RecX, a regulator of the recombination protein RecA, poses an awkward chemical problem. In the Serratia proteamaculans protein, the site considered here is crowded with arginines and lysines, with glutamates and greasy side chains scattered among them. A binder has to cover that surface while compensating for the water it strips from charged groups.

The target sequence: MNDLLSRAMRLLSQRDHSEAELRRKLAAQPFMAKARFGTKTPSSSAPLPEEPVDPAVIEQVIAYCYQHNWLDDQRFARSYIGSRSRKGYGAQRIRSELMQKGVDKELTQAALADCEIDWCEQAKQVAQRKFGDQLPTDWKEKAKVQRYLLYRGFFQEEIQSIYRDFAQ

The starting design, a three-helix minibinder of 78 residues: MSEIDELLEEAKEEAKTGNFDQALDTLDDYGRDLFVFLNGDPESELHKYPEVAAEYRKDLERIIELAKKVLEEYYKKQ

The predicted pose of the binder on its target:
Amino acid sequence: MNDLLSRAMRLLSQRDHSEAELRRKLAAQPFMAKARFGTKTPSSSAPLPEEPVDPAVIEQVIAYCYQHNWLDDQRFARSYIGSRSRKGYGAQRIRSELMQKGVDKELTQAALADCEIDWCEQAKQVAQRKFGDQLPTDWKEKAKVQRYLLYRGFFQEEIQSIYRDFAQ
Amino acid sequence: MSEIDELLEEAKEEAKTGNFDQALDTLDDYGRDLFVFLNGDPESELHKYPEVAAEYRKDLERIIELAKKVLEEYYKKQ
Repeated sequence: MNDLLSRAMRLLSQRDHSEAELRRKLAAQPFMAKARFGTKTPSSSAPLPEEPVDPAVIEQVIAYCYQHNWLDDQRFARSYIGSRSRKGYGAQRIRSELMQKGVDKELTQAALADCEIDWCEQAKQVAQRKFGDQLPTDWKEKAKVQRYLLYRGFFQEEIQSIYRDFAQ
Repeated sequence: MSEIDELLEEAKEEAKTGNFDQALDTLDDYGRDLFVFLNGDPESELHKYPEVAAEYRKDLERIIELAKKVLEEYYKKQ
């Protein structure tokens, strides 16, 4: 109990987590704690970590975290969207990342709808940061911009909006 | 590309300072994010763009290679 709770508190002090993300890391805690302090990892023929963390203890730690407002998937999603958008990721990628972290689909959709981020403007600013304030007009260079922004998870329509300046 | 380069440098610095579990967590978090966007998200449009999908696969391979190196560095300090 105390060891697992201490692990949870250390993880949460580094950054916010979704419930599912914290559960996953707590389930693996004994192995990672041993590796962290230079404890020798046996060869491949050695016993694998086979003692599962007691699921009941994980549930008690999760309940404790909720009691203290240390877990909140809605708060996590909102903060995550803000943080990732500032790092230049698009809404496609961020939605996928929230899904990977086990945030509920409806909650993810609501958080993205509420975030007040102009994804078309974000795509433009991210492209300018990478390629310069004057974005290229040559078709080969525009293709490089498109690939870069697709990689970062912007929708094709958002990328195309960079080159459609009809709101002047 | 610059995203993955920054990730790899972050994990390398964590390993250099002896934070091997942090380095592996960093690589695992990013690897899971890339894998799900490429393969596990049915709403992802990435499948429509084969050259971008190929870049994701390359970056996953690079993450795996660095994780192997982090483990090798850990064993050198045994």

Every structure and binding outcome here was computed rather than measured. A script chose the replacements and applied each set to the running best. Replaced residues always belong to the binder, and the partners they touch belong to RecX.

## Variant 1: positions 2, 33 and 45

The first replacements were serine 2 to aspartate, aspartate 33 to phenylalanine and glutamate 45 to glutamine. Ser2 grazed Lys130, Asp33 on the second helix paired with Lys101, and the loop residue Glu45 touched Gln92 and Phe155.

Predicted affinity decreased. Phe33 lay against Arg93, Ser96, Glu97 and Gln100, but the binder shifted and its Asp29 lost Arg15 and Lys25. Those lost salt bridges may have outweighed the new polar contacts from Asp2 and Gln45.

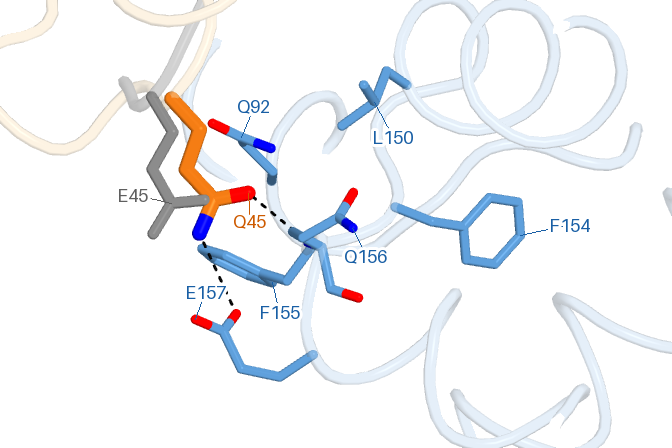
Glutamate 45 to glutamine (old side chain gray, new orange), with target residues including Gln92, Phe155 and Glu157 in blue. These views use one predicted model apiece and draw its polar contacts as dashes; the description keeps to bonds found in a majority of the models.

## Variant 2: positions 3, 59 and 78

Next came glutamate 3 to serine, aspartate 59 to tryptophan and glutamine 78 to arginine. Glu3 on the first helix touched Tyr89 and paired with Arg93, Asp59 hydrogen-bonded to Tyr151, and Gln78 brushed Thr41.

With these replacements, recognition was expected to deteriorate. Ser3 hardly reached the target, and Trp59 met Tyr151 without the hydrogen bond. Either polar loss could have been responsible.

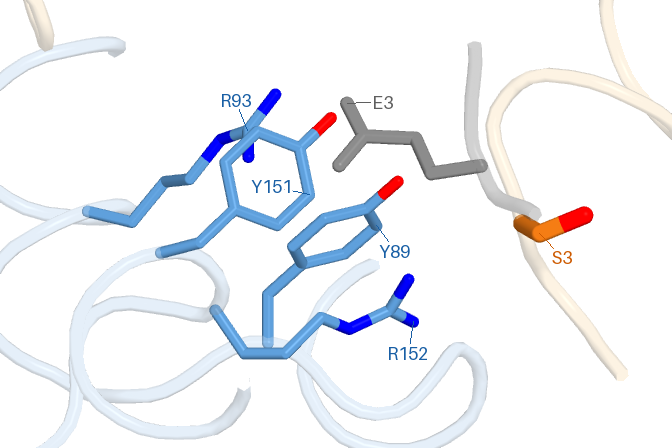
Glutamate 3 to serine, with target Tyr89, Arg93 and Arg152.

## Variant 3: positions 1, 74 and 75

Near the chain ends, this variant changed methionine 1 to phenylalanine, tyrosine 74 to asparagine and tyrosine 75 to serine. Only Tyr74 had touched RecX, faintly, at Lys34 and Thr41.

The design was predicted to bind about as before, so the start remained the running best. Phe1 settled against Arg147, Tyr148 and Tyr151, a gain perhaps offset by salt bridges lost from the second helix.

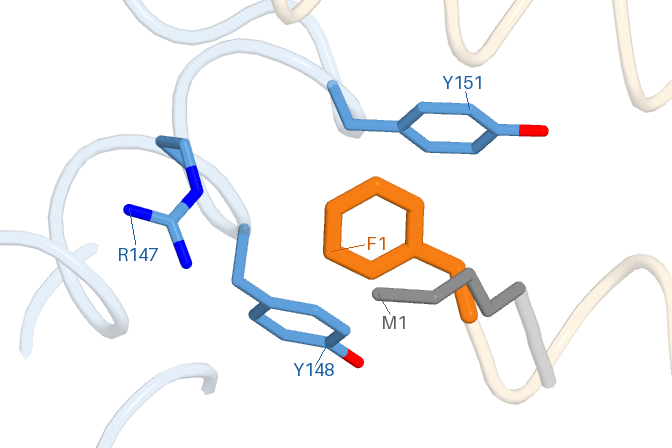
Methionine 1 to phenylalanine, with target Arg147, Tyr148 and Tyr151.

## Variant 4: positions 36, 45 and 65

This set combined valine 36 to phenylalanine, glutamate 45 to glutamine and glutamate 65 to serine. Val36 on the second helix touched Gln100, Glu45 met Gln92 and Phe155, and Glu65 had no lasting partner.

The computed verdict was a better binder, and it became the running best. Phe36 spread across Ser96, Met99 and Gln100, Gln45 kept the old contacts, and the binder's Asp33 gained a hydrogen bond to Gln100. The ring's broader coverage plausibly helped, though it was never tested alone.

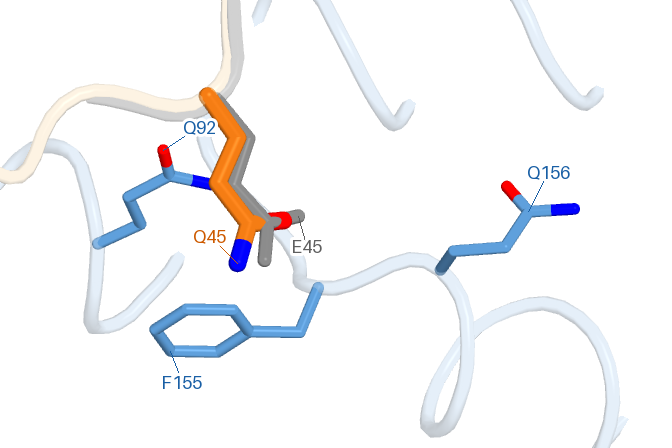
Glutamate 45 to glutamine, with target Gln92, Phe155 and Gln156.

## Variant 5: positions 33, 41 and 49

The replacements were aspartate 33 to lysine, aspartate 41 to glutamine and tyrosine 49 to phenylalanine. Asp33 paired with Lys101, while in the loop Asp41 held Arg95 and Ser96 and Tyr49 touched Leu150.

Modelled affinity fell sharply. The binder could not be placed reliably, leaving its new contacts unknown. Removing two acids and adding a lysine probably suited this positive surface poorly.

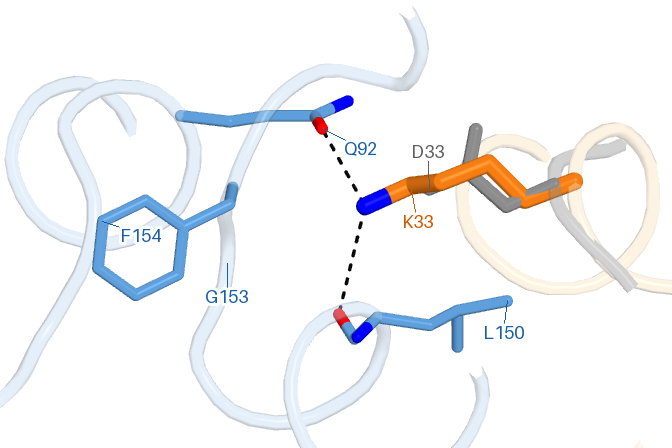
Aspartate 33 to lysine, with the old binder overlaid on the new pose near target Gln92, Leu150 and Phe154.

## Variant 6: positions 3, 20 and 30

This variant took glutamate 3 to isoleucine, phenylalanine 20 to methionine and tyrosine 30 to glutamate. Glu3 engaged Tyr89 and Arg93, Phe20 rested on Met32, and Tyr30 skimmed Arg84.

Once these were made, predicted recognition worsened. Ile3 nestled against Tyr89, Tyr151 and Arg152, Met20 kept Met32, and Glu30 paired with Arg93. Apparently these contacts did not make up for the acid removed from position 3.

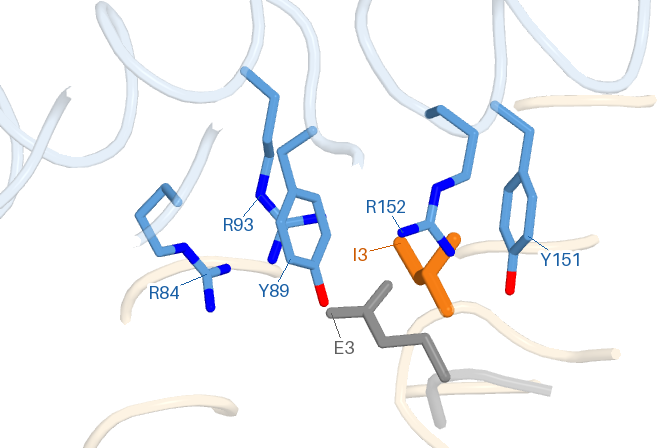
Glutamate 3 to isoleucine, with target Tyr89, Arg93, Tyr151 and Arg152.

## Variant 7: positions 29, 55 and 74

Here the changes were aspartate 29 to tryptophan, glutamate 55 to aspartate and tyrosine 74 to leucine. Asp29 on the second helix bridged Arg15, Arg24 and Lys25, Glu55 touched Tyr151, and Tyr74 touched Met32.

The resulting design was expected to bind worse. Trp29 lay against Glu21, Arg24 and Lys101, and Asp55 paired with Arg147. A neutral ring cannot balance a cluster of positive charges, which likely explained the decline.

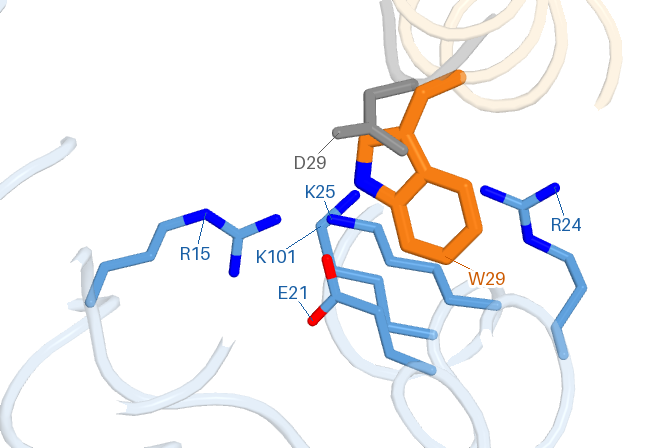
Aspartate 29 to tryptophan, with target Arg15, Glu21, Arg24 and Lys25.

## Variant 8: positions 36, 45 and 51

Next were phenylalanine 36 to tyrosine, glutamine 45 to aspartate and glutamate 51 to aspartate. Phe36 covered Ser96, Met99 and Gln100, Gln45 met Gln92 and Phe155, and Glu51 paired with Arg147.

The prediction was a neutral change, which was not kept. Tyr36 and Asp51 retained the same partners, and Asp45 still bonded to Gln92, so similar chemistry seemingly did similar work.

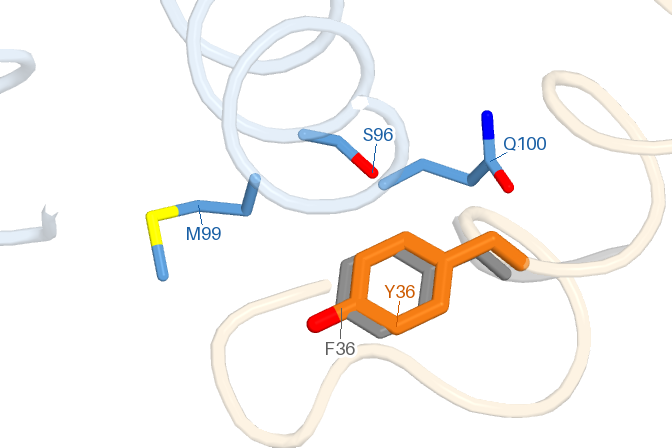
Phenylalanine 36 to tyrosine, with target Ser96, Met99 and Gln100.

## Variant 9: positions 43, 45 and 75

This variant changed glutamate 43 to aspartate, glutamine 45 to glycine and tyrosine 75 to isoleucine. In the loop, Glu43 bridged Arg95 and Lys105 and Gln45 touched Gln92 and Phe155. Tyr75 had no regular partner.

Computed affinity slipped slightly. Asp43 kept neither salt bridge, Gly45 let go of the target, and Ile75 found Thr39. The shorter acid may have lacked the reach of glutamate.

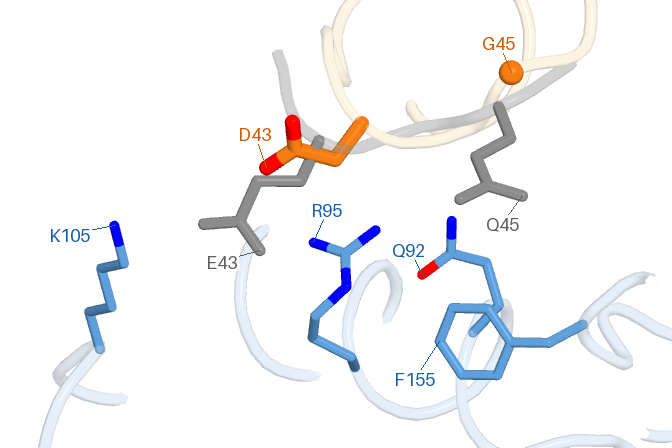
Glutamate 43 to aspartate and glutamine 45 to glycine, with target Gln92, Arg95, Lys105 and Phe155.

## Variant 10: positions 33, 49 and 74

The set comprised aspartate 33 to histidine, tyrosine 49 to aspartate and tyrosine 74 to valine. Asp33 bonded to Gln100 and Lys101, Tyr49 leaned on Leu150, and Tyr74 on Met32.

With these in place, recognition was predicted to deteriorate badly. His33 hydrogen-bonded to Gln100 and Lys101 but made no salt bridge, and Asp49 left Leu150 for Arg147. Lost charge pairing and lost nonpolar contact could both have contributed.

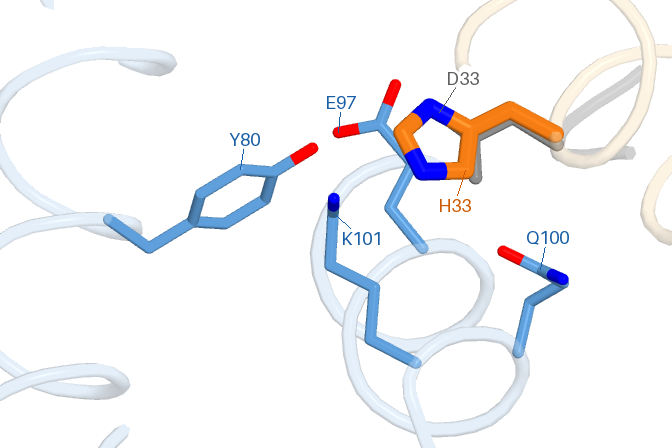
Aspartate 33 to histidine, with target Glu97, Gln100 and Lys101.

## Variant 11: positions 2, 37 and 39

The replacements were serine 2 to aspartate, phenylalanine 37 to leucine and asparagine 39 to tyrosine. Only the binder's Phe37, on the second helix, had steady partners: Gln92, Arg93 and Ser96.

This design was predicted to bind slightly better and became the running best. Leu37 touched only Arg93, and the binder's Glu3 switched from Arg93 to Lys87. The contacts did not clearly explain the gain.

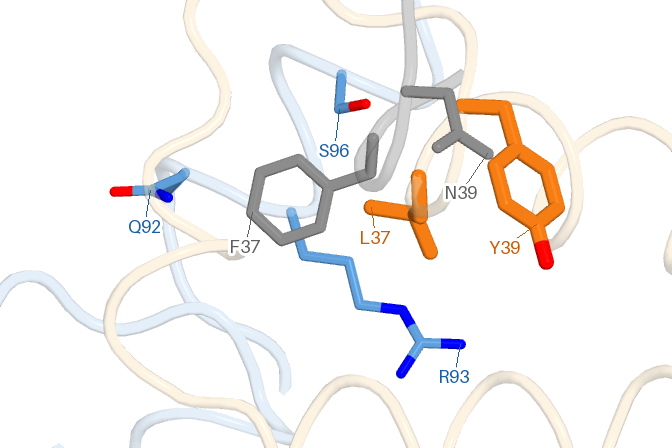
Phenylalanine 37 to leucine and asparagine 39 to tyrosine, with target Gln92, Arg93 and Ser96.

## Variant 12: positions 26, 35 and 47

This variant introduced threonine 26 to lysine, phenylalanine 35 to tyrosine and histidine 47 to asparagine. None of the old residues touched RecX consistently.

The modelling indicated a slightly better binder, and all three were carried forward. The new residues also stayed clear of RecX, but the binder's Leu37 reached Ser96, and its Gln45 met Gln92 and the backbone of Phe154. Any benefit was presumably indirect.

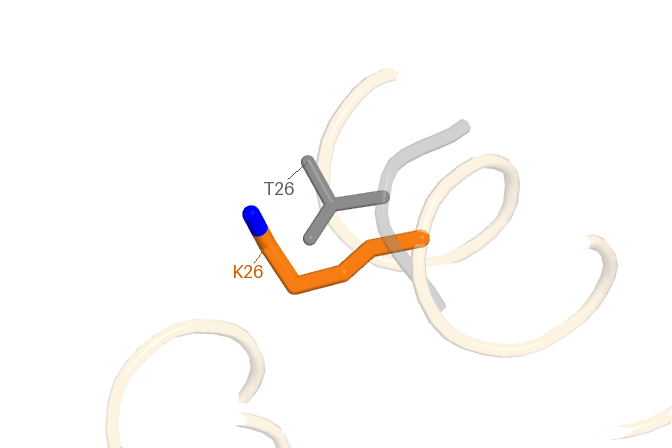
Threonine 26 to lysine, with no target residue near enough to draw.

## Variant 13: positions 25, 37 and 56

Then came aspartate 25 to glutamine, leucine 37 to tyrosine and tyrosine 56 to isoleucine. Asp25 grazed Arg7, Leu37 touched Arg93 and Ser96, and Tyr56 on the third helix hydrogen-bonded to Arg93 and the backbone of Tyr151.

Predicted affinity was roughly maintained, and the running best stood. Ile56 lost those bonds, while Gln25 reached Lys25 and Phe31 and Tyr37 added Gln92. Gains and losses may have cancelled.

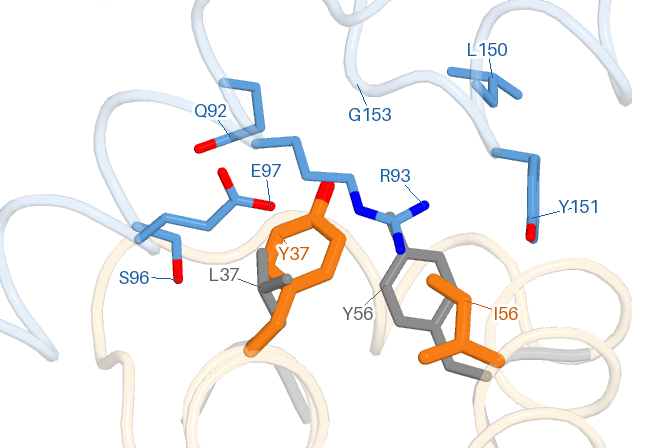
Leucine 37 to tyrosine and tyrosine 56 to isoleucine, with target Gln92, Arg93, Ser96 and Tyr151.

## Variant 14: positions 21, 36 and 56

This set changed aspartate 21 to proline, phenylalanine 36 to alanine and tyrosine 56 to leucine. Asp21 engaged Met32 and Arg36, Phe36 covered Ser96, Met99 and Gln100, and Tyr56 held Arg93 and Tyr151.

Recognition was expected to continue largely unaltered, and the variant was set aside. Ala36 kept only Gln100 and Leu56 only Tyr151. New packing around the target's Phe37, including by Pro21, possibly compensated.

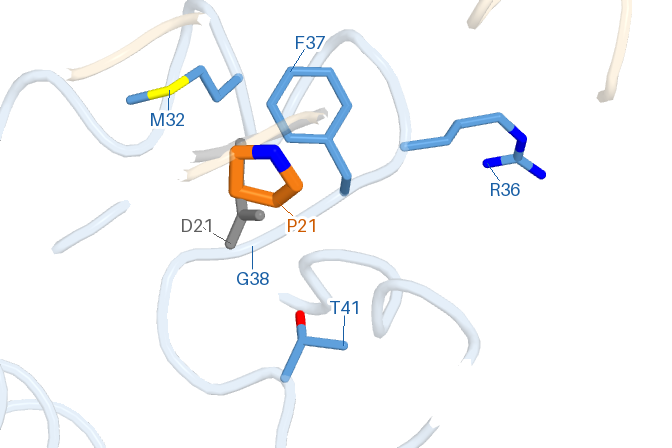
Aspartate 21 to proline, with target Met32, Arg36, Phe37 and Gly38.

## Variant 15: positions 29, 36 and 78

The replacements were aspartate 29 to serine, phenylalanine 36 to serine and glutamine 78 to tryptophan. Asp29 bridged Arg15, Arg24 and Lys25, Phe36 covered the Met99 patch, and Gln78 had no stable contact.

The design was predicted to bind far worse. Ser29 made only glancing contacts, Ser36 kept just Gln100, and Trp78 found Met32 and Thr39. Since a small residue at 36 had been tolerated, losing the charge at 29 was the likelier cause.

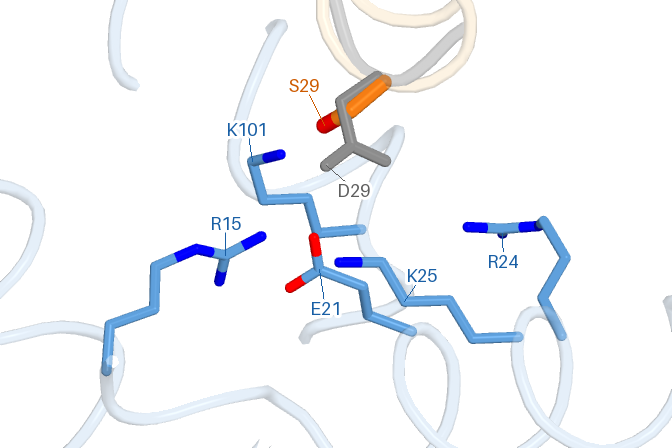
Aspartate 29 to serine, with target Arg15, Arg24 and Lys25.

## Variant 16: positions 43, 45 and 70

This variant combined glutamate 43 to asparagine, glutamine 45 to glutamate and valine 70 to isoleucine. Glu43 bridged Arg95 and Lys105, Gln45 met Gln92 and Phe154, and Val70 lay outside the interface.

The computed result was about neutral, and nothing was kept. Asn43 touched Arg95 without a salt bridge, and Glu45 disengaged. A new pairing between the binder's Asp28 and the target's Arg36 may have made up the difference.

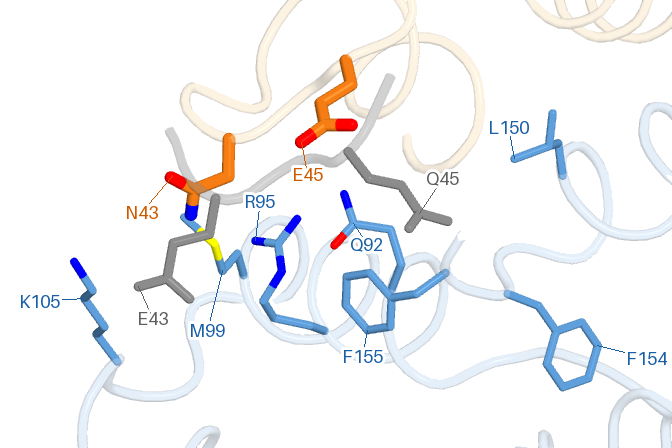
Glutamate 43 to asparagine and glutamine 45 to glutamate, with target Gln92, Arg95, Lys105 and Phe154.

## What the predictions favor

The overall best was variant 12, which also carried the replacements from variants 4 and 11. It was predicted to bind far better than the start, with a confidently modelled interface.

Its sequence: MDEIDELLEEAKEEAKTGNFDQALDKLDDYGRDLYFLLYGDPESQLNKYPEVAAEYRKDLERIISLAKKVLEEYYKKQ

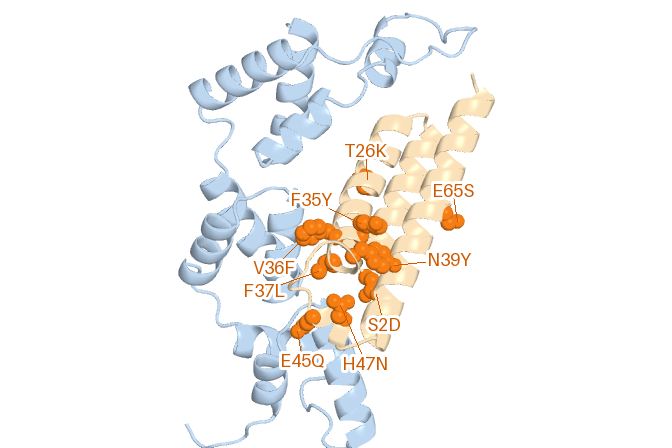
The final complex, with RecX pale blue, the binder pale orange and side chains that differ from the start as orange spheres.

Above all, the predictions favored acids placed against RecX's basic residues. On the binder's second helix, that meant Asp29 facing Arg15, Arg24 and Lys25, and Asp33 facing Lys101, even though each sat near a target glutamate. On the first helix, it meant Glu3, which ended up with Arg84, Lys87 and Tyr89. Every variant that replaced one of these acids fared worse, although other replacements always came along.

In the binder's loop, the favored arrangement kept Asp41 and Glu43 near Arg95, and Tyr49 on Leu150. Glu43 could be exchanged in one setting, whereas Asp41 and Tyr49 were only changed together with Asp33, so their share in those large losses remained uncertain.

Packing positions were more forgiving. The best design used Phe36 over Met99, with Leu37 and Tyr56 beside Arg93, but other aromatic or aliphatic side chains were tolerated at each. What the predictions discouraged was trading the charge at binder positions 3, 29 or 33 for bulk or neutral polar groups, or putting a lysine at 33.